The target was a phosphopantetheine-binding protein from Roseobacteraceae, or possibly one domain of it. The site spanned helices and loops, with a hydrophobic patch next to several acidic side chains.

Target sequence: MSDTKAAIYTLLGKFAKVDGPVDPDALIFGDGLNMSSISFTEFVLKVEDDFDATIMVEDLGEDIKTAEQLVSTLMEYVEG

Starting nanobody: QVKLQQSGGGLVQPGGSLRLSCAASESISRFYRTGWYRQAPGNQRELVATITLRGRINYADSVKGRFTISRDNAKNTVYLQMNNLEPGDTAVYYCNLQIIIEPFKSENYWGQGTQVTVSS

Residues are numbered sequentially along each chain, without an antibody numbering scheme. All structures and binding outcomes were computed rather than measured, reflecting how a prediction model rated each variant's interface. Each variant was made from the best design so far, called the baseline.

## Variant 1: F104L

F104L, in the binder's CDR3 loop, strengthened predicted binding. Phenylalanine had sat among target residues I28, F29, F40, L60, I64 and L70. Leucine gave up I28 and L70 but kept the rest, suggesting that fit mattered more than reach in this hydrophobic pocket. L104 joined the baseline.

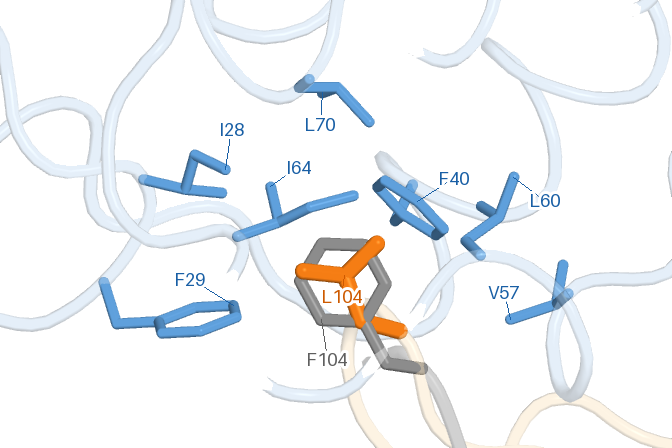
F104L, with the old side chain in gray, the new one in orange and target residues, including F29, F40 and L60, in blue. Only one of the repeated predictions is pictured each time, with dashes for its possible hydrogen bonds; the text goes by what most predictions agree on, which may be fewer bonds.

## Variant 2: S106K

The CDR3 change S106K came out far behind in the prediction. Serine had rested against target V57 and hydrogen-bonded to E58. Lysine might seem a natural partner for that glutamate, but the model could not place this variant reliably, perhaps because the long side chain lacked room.

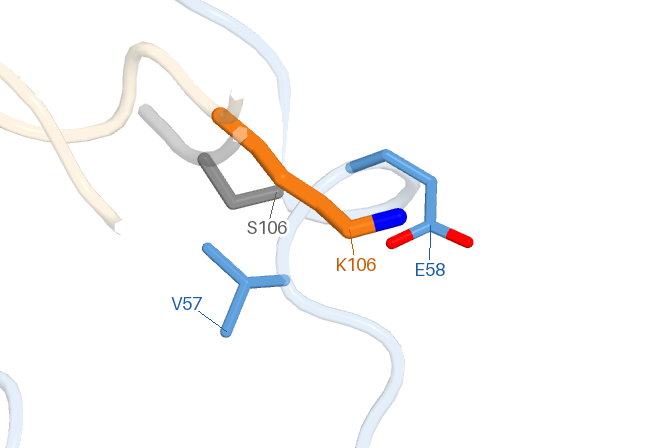
S106K beside target V57 and E58.

## Variant 3: L104G

Predicted binding was weaker with L104G. Leucine had contacted target F29, F40, L60 and I64, whereas the glycine variant had no dependable modelled position. Removing the side chain probably left the pocket empty and loosened the loop.

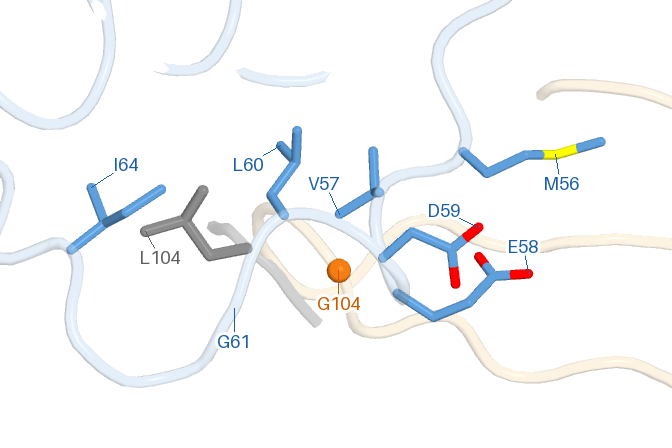
L104G, overlaid on the baseline's pose, near target V57, L60 and I64.

## Variant 4: R56I

In CDR2, R56I was predicted to be harmful. Arginine had lain against target E48, formed a salt bridge with D52 and hydrogen-bonded to the backbone of A53. The new arrangement was uncertain, but isoleucine's side chain can supply neither the charge nor the hydrogen bond.

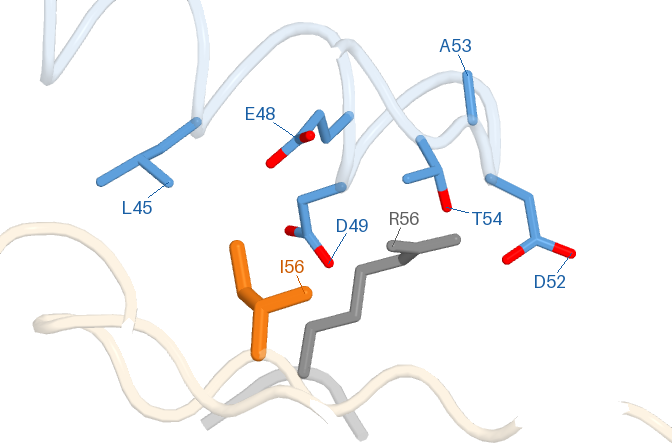
R56I near target E48, D52 and A53.

## Variant 5: Y32Q

Y32Q, in CDR1, had a strongly negative predicted effect. The tyrosine ring had covered T41 and L45 on a target helix. No trustworthy complex emerged with glutamine, whose polar amide was plausibly a poor match for that largely nonpolar surface.

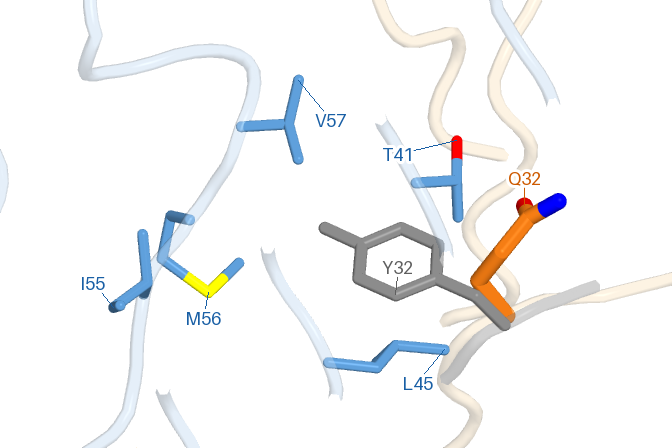
Y32Q beside target T41 and L45.

## Variant 6: I100S

I100S, in CDR3, weakened predicted binding. Isoleucine had nestled against target F40, T41 and V57. A small, polar serine would probably lose much of that hydrophobic contact, though the variant's placement was too uncertain to tell.

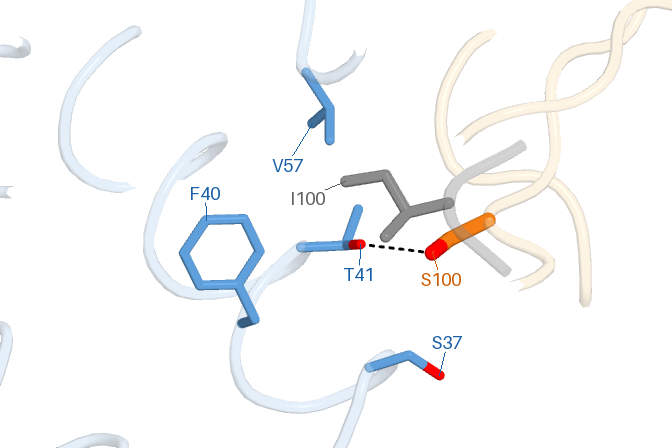
I100S with target F40, T41 and V57.

## Variant 7: R56Y

R56Y fell behind the baseline in the prediction, and the model found no convincing way to seat it. Tyrosine is large and can donate a hydrogen bond, but it cannot replace arginine's salt bridge to target D52. Bulk alone seemed insufficient.

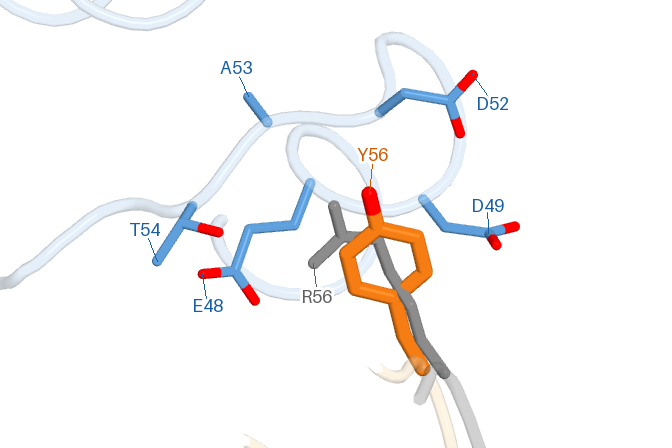
R56Y near target E48, D52 and A53.

## Variant 8: Y32M

Y32M came out ahead in the prediction. Methionine kept tyrosine's contacts with target T41 and L45 and added V44 and V57, so its flexible, nonpolar chain may have followed the surface better than a rigid ring. Elsewhere, binder Q98 gained a hydrogen bond to target E58, and binder I100 reached target S37. M32 was carried forward.

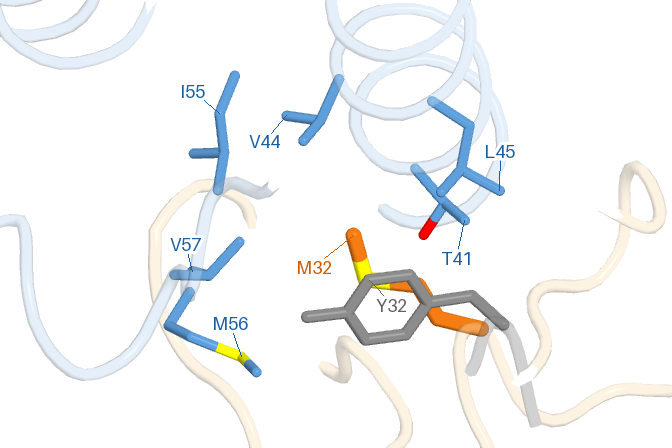
Y32M among target T41, V44, L45 and V57.

## Variant 9: N108H

N108H, in CDR3, left predicted binding about the same. Asparagine had only grazed target E58, while histidine leaned against it and formed a hydrogen bond. The extra contact brought no clear benefit, and the baseline kept N108.

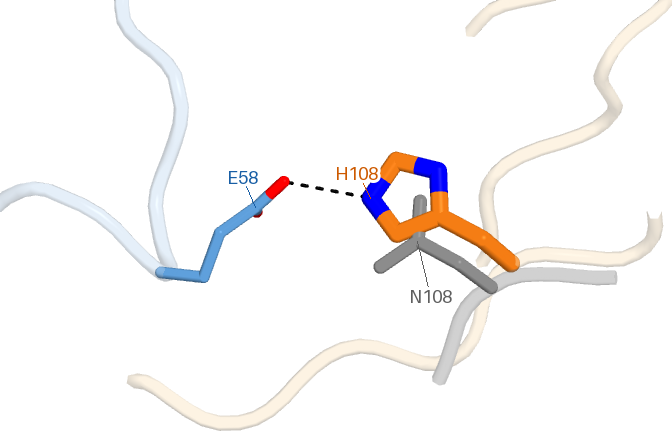
N108H beside target E58.

## Variant 10: S106T

The predicted effect of S106T was positive. In this baseline, serine merely brushed target E58. Threonine settled against target V57, plausibly helped by its extra methyl group, while binder I100 lost its own contact with that valine. T106 entered the baseline.

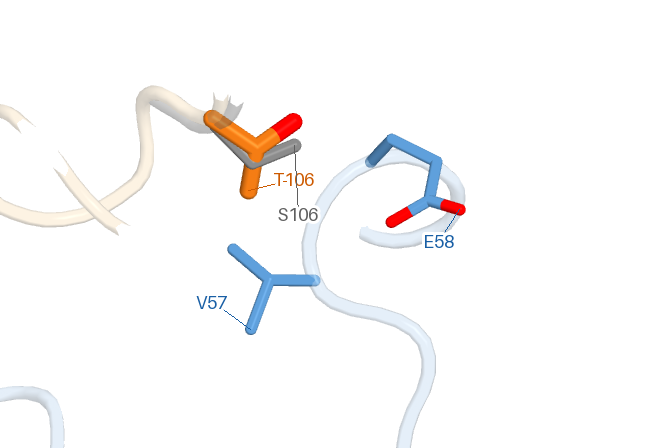
S106T beside target V57 and E58.

## Variant 11: R56Q

R56Q made predicted binding much weaker. Arginine had held a salt bridge to target D52 and hydrogen bonds to T54 and the A53 backbone. Neutral glutamine only skimmed target E48, D49 and A53. Other contacts shifted too, with binder R33 and R54 losing their packing against target M56 and D49, respectively.

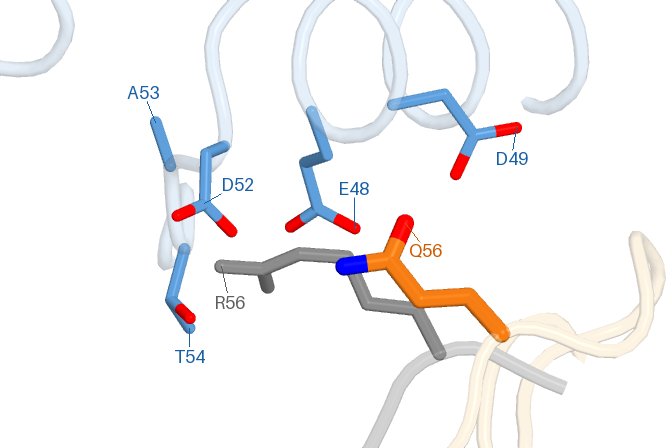
R56Q near target E48, D49, D52 and A53.

## Variant 12: R56S

R56S was predicted to be very harmful. Serine found a hydrogen bond to target D49, but arginine's links to D52, A53 and T54 disappeared. A short polar group apparently could not stand in for a long, positively charged one.

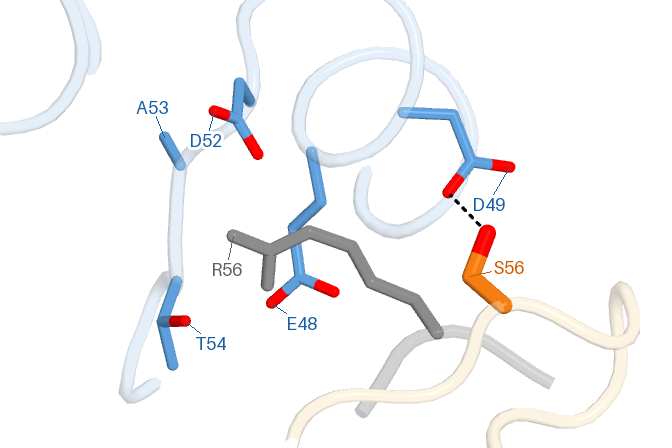
R56S with target D49, D52, A53 and T54.

## Variant 13: L104F

L104F, restoring the starting residue, landed far behind in the prediction. Phenylalanine again reached target I28 and L70, but binder R33, I100 and P103 lost contact with target M56, S37 and M35, respectively, although I100 regained target V57. The larger ring may have filled the pocket at the expense of the surrounding fit.

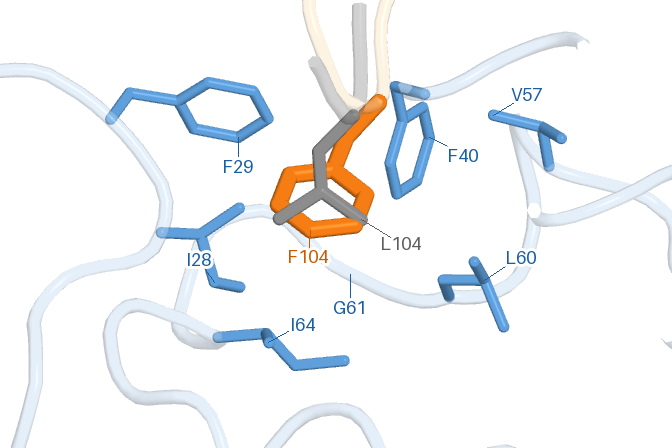
L104F among target I28, F29, F40, L60 and I64.

## Variant 14: L104V

With L104V, predicted binding weakened. Valine kept target F40, L60 and I64 but missed F29, and neighbouring binder P103 came away from target M35 and S36. Binder M32 and I100 both gained contact with target V57. The shorter side chain may have seated the loop less well, and leucine stayed.

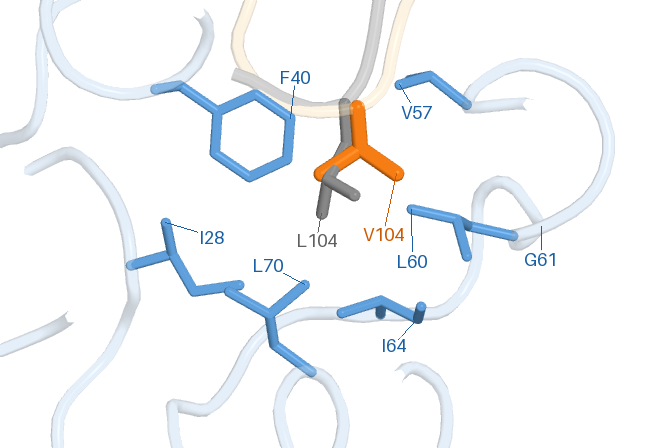
L104V near target F40, L60 and I64.

## Variant 15: M32Y and I100G

Together, M32Y and I100G had a large negative predicted effect. Tyrosine lost target V44 but touched V57 and hydrogen-bonded to its backbone. Glycine scarcely reached target S37 and T41, where isoleucine had pressed against both and against F40. Lost hydrophobic packing was a plausible cause, but the two changes' shares could not be separated.

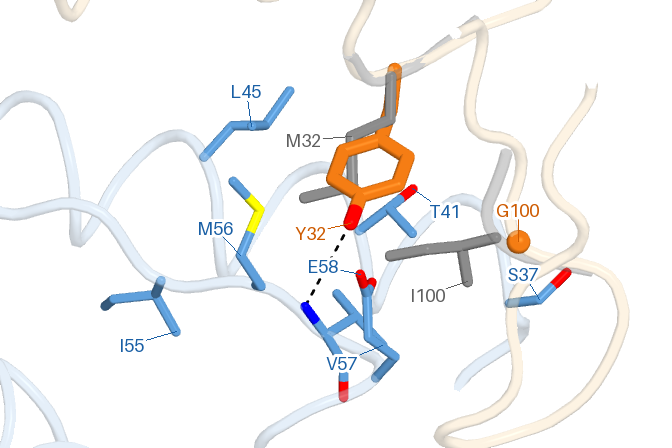
M32Y and I100G with target S37, T41, L45 and V57.

## Variant 16: Q98S and I100V

The CDR3 pair Q98S and I100V was predicted to be helpful. Serine gave up glutamine's hydrogen bond to target E58, and valine kept target S37 while losing F40 and T41. Binder M32 gained target V57, and binder L104 lost target F29. These contacts, mostly losses, did not explain the improvement, and neither change could be credited alone. Both were kept.

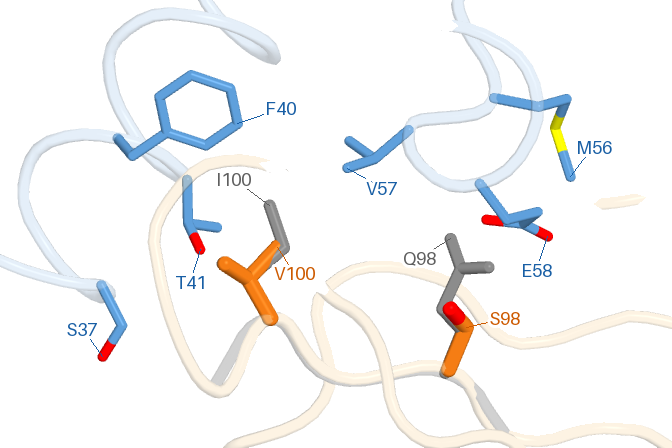
Q98S and I100V with target S37, F40, T41 and E58.

## What the predictions favored

Variant 16 was the best design overall, carrying Y32M, Q98S, I100V, F104L and S106T. It came out far ahead of the starting nanobody in the prediction, with moderate confidence in its modelled interface.

Final sequence: QVKLQQSGGGLVQPGGSLRLSCAASESISRFMRTGWYRQAPGNQRELVATITLRGRINYADSVKGRFTISRDNAKNTVYLQMNNLEPGDTAVYYCNLSIVIEPLKTENYWGQGTQVTVSS

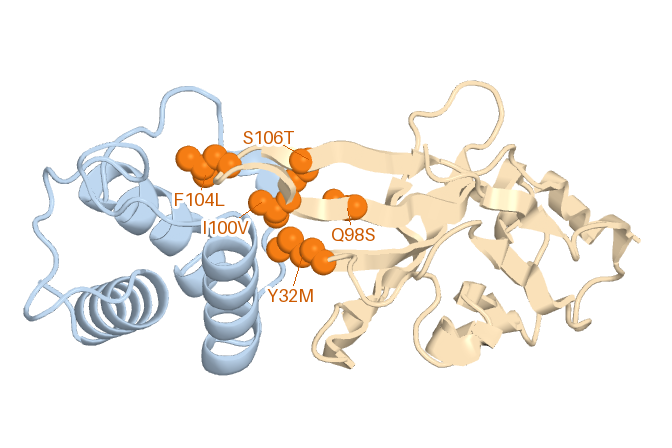
The final complex, with the target in pale blue, the binder in pale orange and side chains that differ from the start as orange spheres.

On the hydrophobic side of the site, the predictions favored medium-sized nonpolar side chains. Leucine at binder position 104 suited the pocket around target F40, L60 and I64 better than phenylalanine, valine or glycine. Methionine at binder position 32 covered target T41, V44, L45 and V57, and was preferred to tyrosine and especially glutamine. Binder position 106 did best with threonine against target V57 and poorly with lysine. At binder position 100, isoleucine or valine appeared in every baseline, while serine fell behind, as did the pair of changes that included glycine.

On the acidic side, the predictions favored arginine at binder position 56, bridging to target D52 and hydrogen-bonding nearby. Isoleucine, tyrosine, glutamine and serine all weakened predicted binding there. Binder R33 and R54 formed further salt bridges with target E48 and D49, and binder P103 lay against target F29, M35, S36 and F40, though none of these three was varied.

Overall, the predictions favored keeping that long, positively charged side chain at 56 and tuning hydrophobic shape in small steps. They argued against stripping away nonpolar side chains, and against choosing a change simply because it adds contacts.